# A minibinder against a NusB/RsmB/TIM44 domain

The binder covers a largely helical surface of its target, a NusB/RsmB/TIM44 domain-containing protein from a Candidatus Aminicenantes bacterium. Aromatic and aliphatic side chains lie there among lysines, asparagines and acidic residues. All structures and binding outcomes here are computed predictions, not laboratory measurements.

Target sequence: MFRIKYSREVALKLLYLIDANHIVDADPGELLQENAVFFKGLNDVESGYVFKILEQILASRNEIDEAISDRLIGWRFSRLNVIERNLLRLGVAESRFNDQRAVIIDDIVRMAKKYGDLDSFRIVNAVLDKVIP

Starting binder, 76 residues: MSEAEKKIRKIAEKIAEIAEKRGGNLSEEVAAYYANAIYVLMLSLKGNYSEEEIKRRRKKALALFGLPELDEFLDE

Here is the predicted structure of the unmutated complex.
């Protein structure tokens, strides 16, 4: 069984920790292992999916952030909160190996509504619609 | 030890306690990552939002981390 939405939530949590702690050389496998107590029954397929998302972002963060920044109309990248910028990073990274664009954007918007500010989902939806081909 | 470092340490100790109650072990380093993330969030909200808005945003972050037990602890 593959709970892909759960994998995205786990990825967001770990991206938050990386971001807030300014971790530049994180090991995705080590992060998953060290945080296992907080992940309910994360199986091998699900952890592998999280690994792929984190690997993309850690390898290409500057490129991903620039792509996001180029699509921010009326907002500066530095004005995005931790949830917003990491949801955008998540969506861009996942889109590089998963071609289900509409499904990715819908689930990222769901998480923006759940974890973000009142208007976070609007910003996230608008930017991802433009940056994911 | 600074006041920030003391507060981060108290939060980290509480997080380690929560992890232990769930039958797991959390290294001091990982507990500190969570504590720092929460402390930085609280600083970023201070002075920018009403008390009600700060509590709501904090609850959302704690839910993402799986640490709802911290909400009352942080109300100091």
């Amino acid at each position: 069984m593959f709970r892909i939405k759960y994998s995205r939530e786990v990825a967001l949590k770990l991206l938050y920790l990386i971001d807030a702690n300014h971790i530049v050389d994180a090991d995705p496998g080590e992060l998953l292992q060290e945080n296992a107590v907080f992940f309910k029954g994360l199986n091998d397929v699900e952890s592998g999916y999280v690994f792929k998302i984190l690997e993309q972002i850690l390898a290409s963060r500057n490129e991903i952030d620039e792509a996001i920044s180029d699509r921010l109309i009326g907002w500066r990248f530095s004005r995005l909160n931790v949830i917003e910028r990491n949801l955008l990073r998540l969506g861009v990274a996942e889109s590089r190996f998963n071609d289900q664009r509409a499904v990715i954007i819908d689930d990222i918007v769901r998480m923006a509504k759940k974890y973000g500010d009142l208007d976070s989902f609007r910003i996230v939806n608008a930017v991802l619609d433009k940056v994911i081909p | 030890m600074s006041e920030a470092e003391k507060k981060i340490r108290k939060i980290a100790e509480k997080i380690a306690e929560i992890a232990e109650k769930r039958g797991g072990n959390l290294s001091e380093e990982v507990a500190a990552y969570y504590a720092n993330a929460i402390y930085v969030l609280m600083l970023s909200l201070k002075g920018n939002y009403s008390e009600e808005e700060i509590k709501r945003r904090r609850k959302k972050a704690l839910a993402l981390f799986g640490l709802p037990e911290l909400d009352e602890f942080l109300d100091e």

The binder's second helix meets target Y16, L17, N21 and N35, while its third reaches L12, K13, Y115 and D117. Its first helix and loops gather around target F38. Each mutant is made from the running best, initially the starting binder, and compared with it.

## The two flanks of the site

The first mutant combines R57→N and K60→Y in the binder's third helix, and predicted affinity falls sharply. R57 loses its salt bridge to target D117, and K60's hydrogen bond to the target G116 backbone disappears. Y60 lies against target I83 and Y115 through D117, hydrogen bonding to D117, and binder R56 forms a replacement salt bridge. These gains apparently fail to compensate, although neither mutation can be blamed alone.

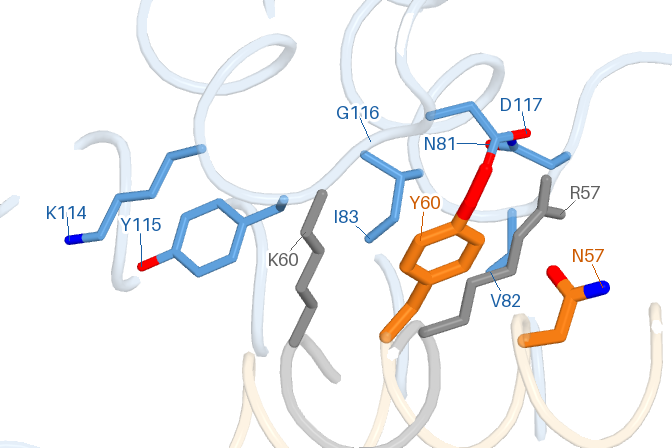
R57→N and K60→Y near target I83, Y115, G116 and D117, with old side chains gray, new ones orange and target residues blue. The close-ups each come from a single predicted structure, whose polar contacts are dashed; the text counts only contacts that most of the models share.

On the opposite flank, L26→Q with L67→H is expected to hurt badly. Both loop leucines rest against target F38, and with polar replacements the complex cannot be modelled with confidence. Loss of the hydrophobic cover over that ring is a plausible cause.

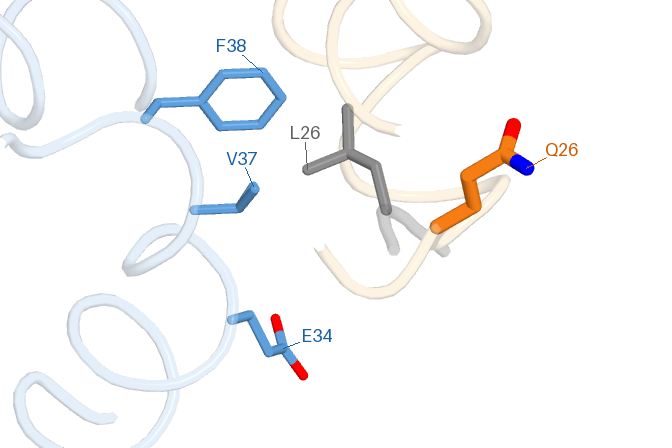
L26→Q beside target E34, V37 and F38.

## Around target Y16 and L17

A61→L leaves predicted affinity about level. The binder's alanine only grazes target Y16, whereas the leucine reaches target I83 and Y115. Binder K60 meanwhile loses its contacts with Y115 and G116, and binder R57 takes over the G116 hydrogen bond. Gains and losses may cancel, and the starting design stays.

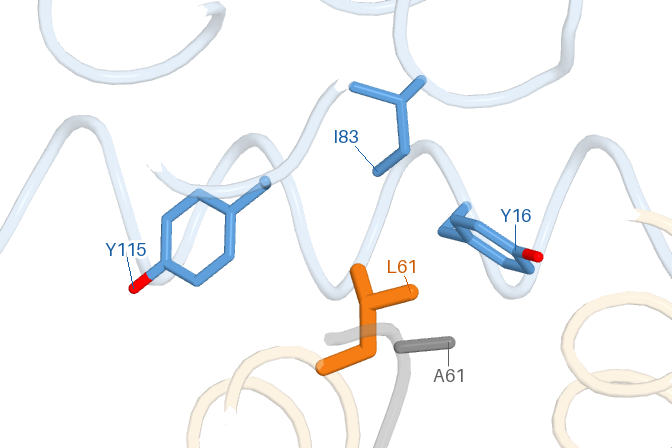
A61→L among target Y16, I83 and Y115.

Y34→W, in the second helix, also makes little difference to predicted binding and is not kept. Tryptophan preserves the tyrosine's contact with target K13, L17 and F38 and its hydrogen bond to N35, though not the one to K13. A large ring with a hydrogen bond donor seems an adequate substitute.

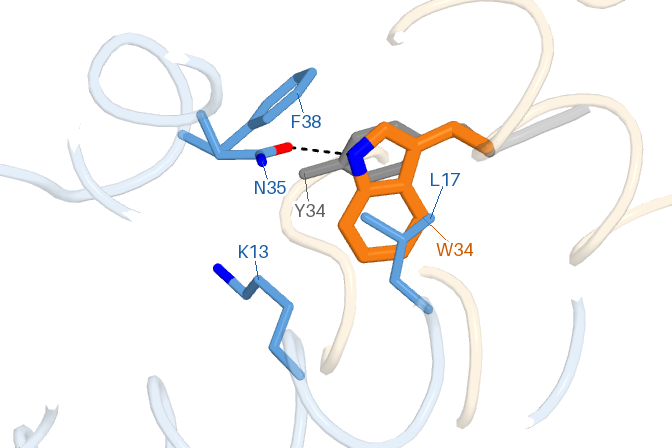
Y34→W among target K13, L17, N35 and F38.

L41→I is predicted to diminish binding greatly. Isoleucine makes fuller contact with target Y16 than the leucine does, but binder K60 lets go of target Y115 and G116. Branching close to the backbone may disturb how the binder's helices fit together. The contacts alone do not explain so large a loss.

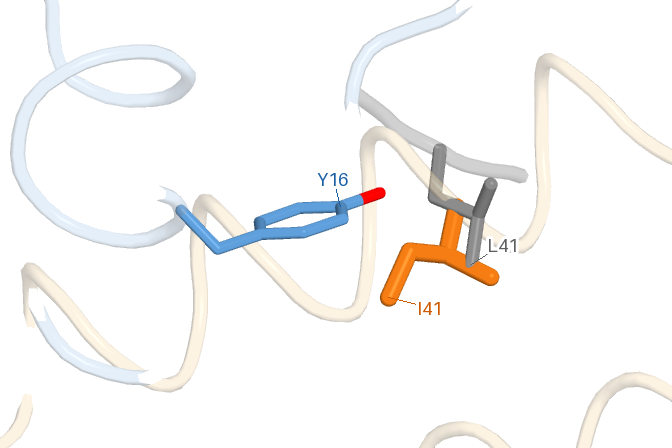
L41→I next to target Y16.

With V40→Q, predicted affinity rises, and this mutant becomes the running best. Neither side chain keeps steady contact with the target, so the interface offers no explanation. Glutamine suits a helix better than valine does, which could benefit the binder's own fold.

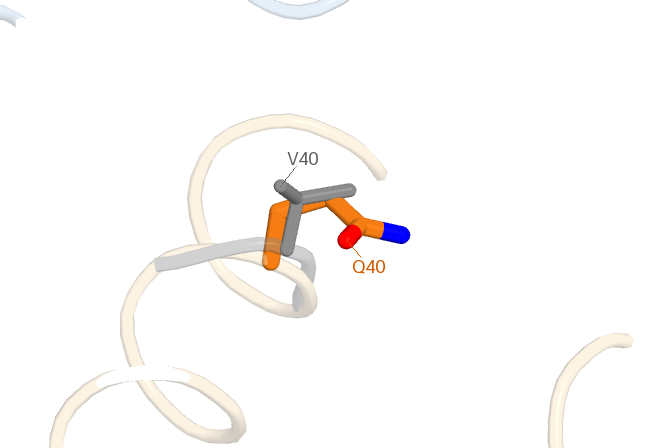
V40→Q, with no target residue close enough to be drawn.

## The rim by target F38

Together, A19→V and G66→S are predicted to boost binding, and both are carried forward. In the running best, binder A19 leans on target V37, and the larger valine extends that hydrophobic contact to F38. In the loop, G66 brushes F38, while serine lightly touches target K13 as well. Better coverage of F38 may contribute, but the pair's effects cannot be separated.

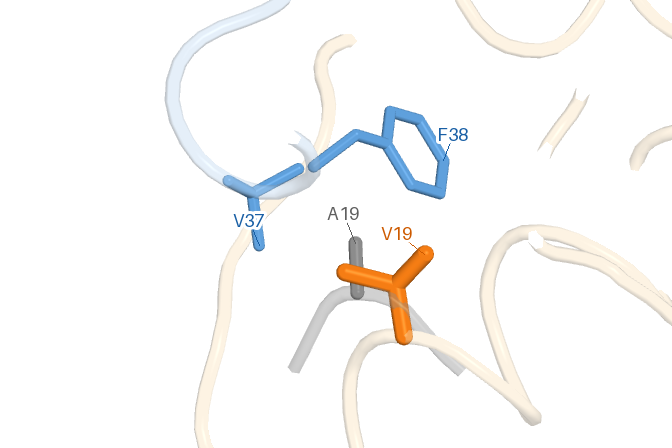
A19→V facing target V37 and F38.

## The third helix

A63→E has no appreciable effect on predicted affinity and is set aside. The binder's alanine sits at the fringe of target Y115. Glutamate also comes near target K114, but forms no salt bridge despite their opposite charges.

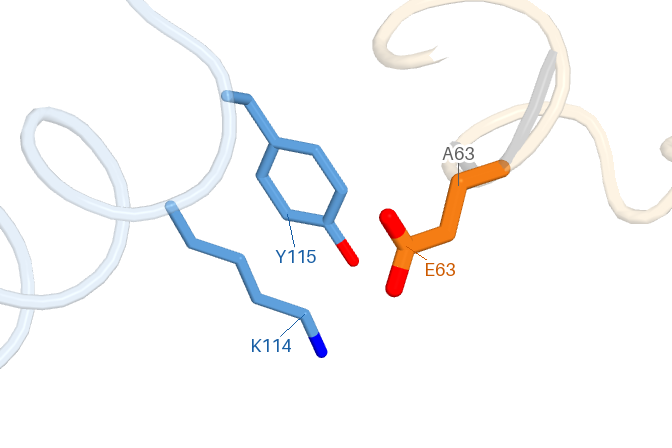
A63→E near target K114 and Y115.

A61→L returns, now in a binder carrying V19, Q40 and S66, and is expected to help. This time the leucine settles against target Y16, which alanine scarcely reaches, and binder K60 keeps its contacts. The contrast with the earlier mutant suggests that leucine pays off when it fills space by Y16 without displacing a neighbor. L61 joins the running best.

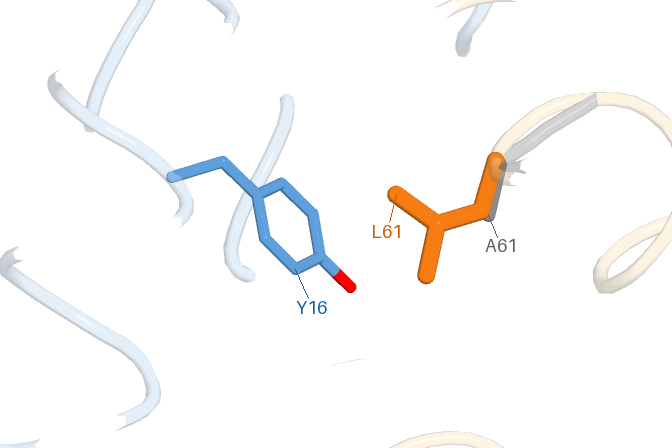
A61→L against target Y16.

## The second helix and its surroundings

Predicted affinity holds steady with V30→I, which is not retained. Both binder side chains lie against target E34, and the extra carbon finds no new partner.

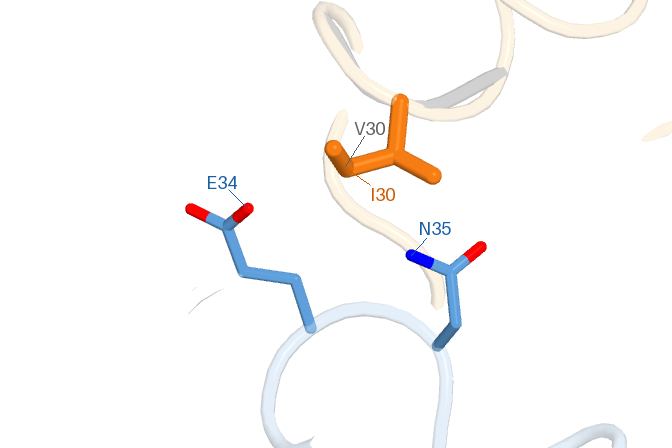
V30→I beside target E34 and N35.

A32→V is similarly neutral for predicted binding, so alanine stays. Either residue only skims target N21, suggesting that this binder position contributes little to the interface.

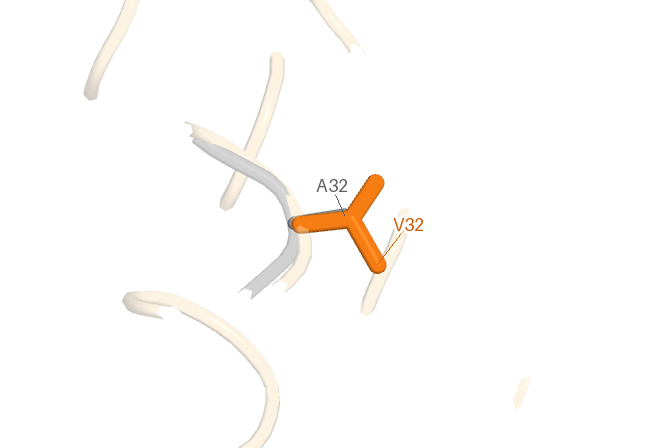
A32→V, with no target residue near enough to be shown.

The pair V19→G and A32→Y leaves predicted affinity essentially unchanged and is not adopted. Glycine gives up the valine's close contact with target V37 and F38, while tyrosine remains at the margin of target N21. Binder R22 now lies against F38 and may make up the loss. V19 therefore appears dispensable, at least in this combination.

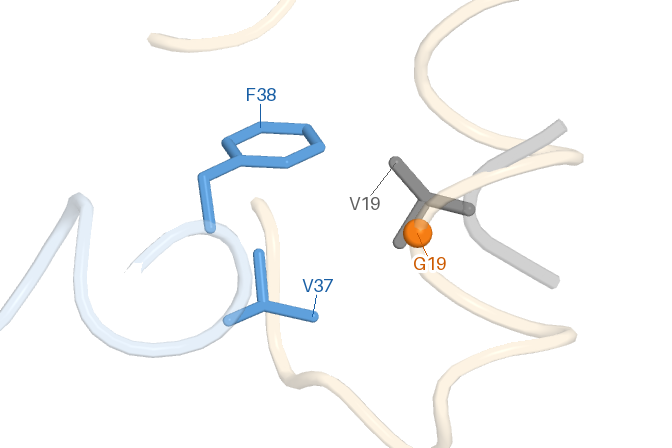
V19→G facing target V37 and F38.

Y34→L with N36→I is expected to hurt severely. Leucine still meets target L17 and F38 but loses the tyrosine's contact with K13 and its hydrogen bond to N35. Isoleucine touches target N21 but cannot hydrogen bond to it as N36 does. Binder E29 also ends up near the like-charged target E34. The lost polar pairings are likely causes, in unknown shares.

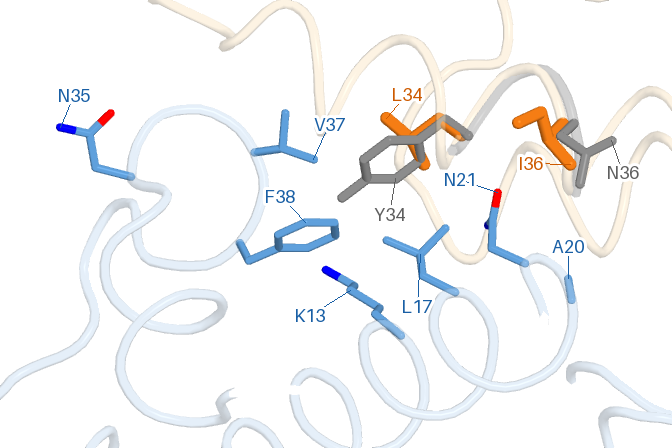
Y34→L and N36→I near target K13, L17, N21, N35 and F38.

V30→Y brings no clear change in predicted affinity, and valine is retained. The ring extends the contact from target E34 to L17, L31 and N35. However, binder F65 loses touch with L17, and binder E29 approaches another acidic side chain, target E30. These costs may offset the added surface.

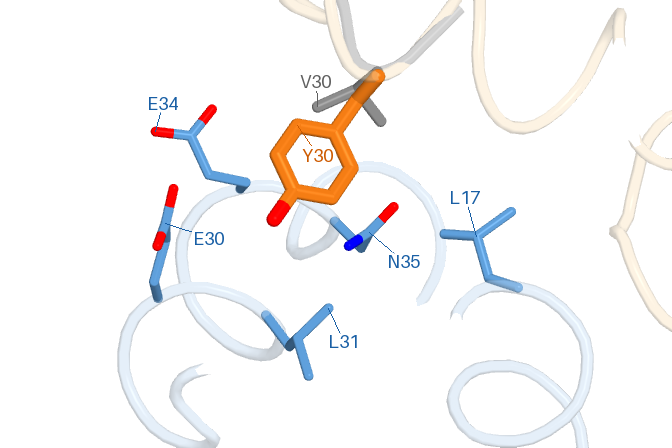
V30→Y among target L17, E30, L31, E34 and N35.

Predicted affinity falls with Y34→S. Serine is too short to do more than graze target L17, N35 and F38, and the hydrogen bond to N35 is lost, as is binder K60's hold on target Y115 and G116. Binder Y33 gains contact with target L17 and a hydrogen bond to target E34, perhaps cushioning the loss.

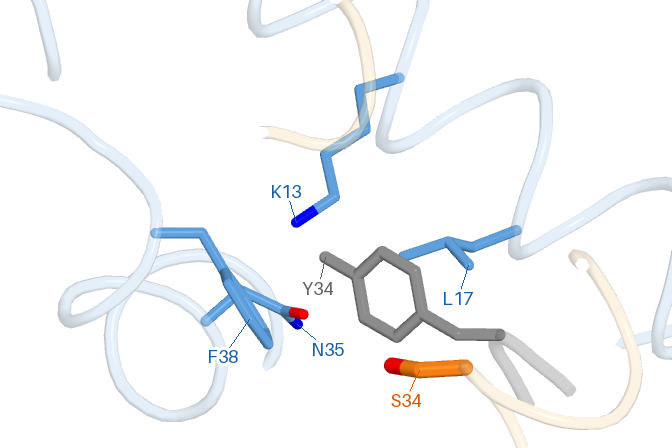
Y34→S among target K13, L17, N35 and F38.

Y34→F is predicted to diminish binding steeply. Phenylalanine lacks only the hydroxyl and still lies against target L17, N35 and F38, but the hydrogen bond to N35 and the contact with K13 are gone. Since tryptophan keeps both and is tolerated, the site seems to need bulk together with a polar group. Serine's milder penalty may reflect the room it leaves for neighbors to adjust.

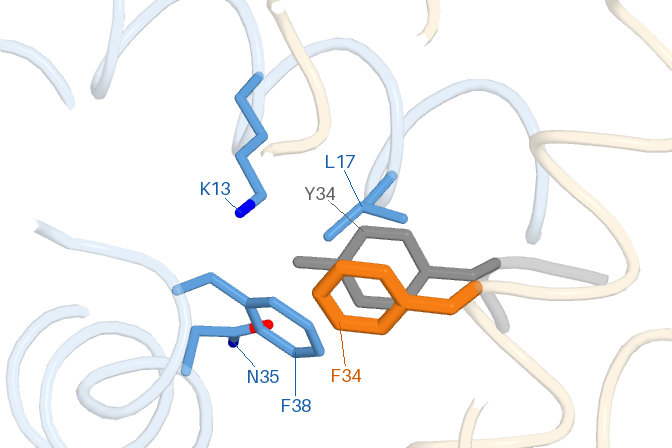
Y34→F among target K13, L17, N35 and F38.

## Between target L12 and Y115

When R22→P is combined with L64→R, predicted affinity drops drastically, and no reliable bound arrangement emerges. Binder R22 makes only glancing contact with target F38, but proline could disrupt the first helix. Binder L64 nestles among target L12, K13 and Y115, where arginine would bring positive charge into a largely hydrophobic recess beside a lysine. Either mutation could be responsible.

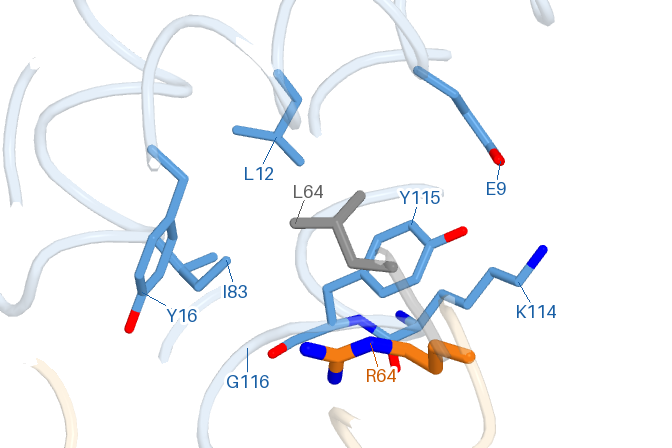
L64→R, with the mutant laid onto the earlier design's pose, near target L12, Y16, I83 and Y115.

L64→M is expected to hurt, though less severely. Methionine keeps contact with target L12 and Y115 and reaches Y16 and I83, but leaves K13. Leucine's branched shape probably fits the recess better than a longer, more flexible chain, even a hydrophobic one.

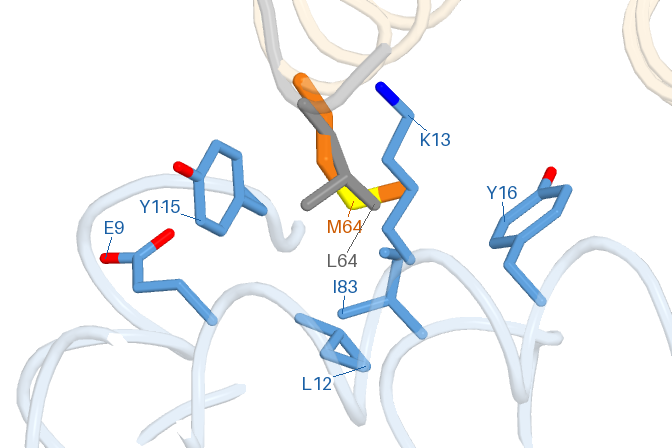
L64→M among target L12, K13, Y16, I83 and Y115.

## The assembled interface

The best design overall carries A19→V, V40→Q, A61→L and G66→S. Its predicted binding is far stronger than that of the starting binder, and its interface is modelled with confidence.

Final sequence: MSEAEKKIRKIAEKIAEIVEKRGGNLSEEVAAYYANAIYQLMLSLKGNYSEEEIKRRRKKLLALFSLPELDEFLDE

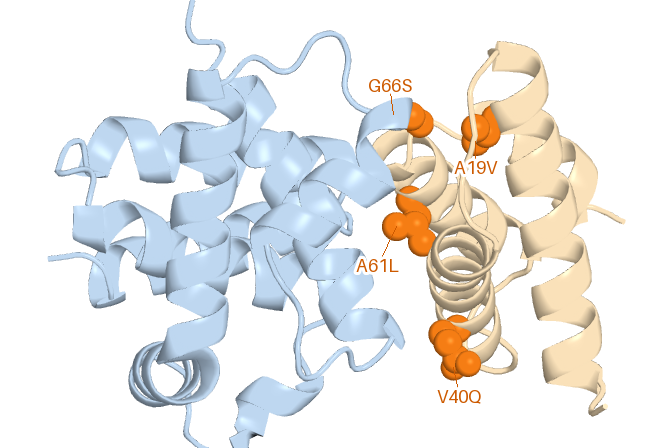
The whole final complex, with the target pale blue, the binder pale orange and side chains that differ from the start shown as orange spheres.

The predictions favor a hydrophobic center with well-placed polar groups. Binder position 34 needs a large ring that can hydrogen bond to target N35, either tyrosine or tryptophan. Leucine is preferred at 64, between target L12 and Y115, and at 61 when it can rest against Y16, which binder A37 and F65 also contact. Around target F38, the predictions support keeping binder L26 and L67, with V19 and S66 favored as a pair.

At the edges, the favored design pairs binder N36 with target N21, R57 with D117 and K60 with the G116 backbone, though these were mutated only in combinations. Glutamine at binder position 40 and leucine at 41 are preferred despite little direct contact, while the substitutions tried at 30, 32 and 63 bring no predicted gain.

The predictions argue against phenylalanine or serine at binder position 34, isoleucine at 41 and methionine at 64. Paired mutants also counsel against polar loop residues in place of the leucines over target F38, and against proline at 22 together with arginine at 64. Added contact is worth seeking where it leaves the neighboring interactions intact.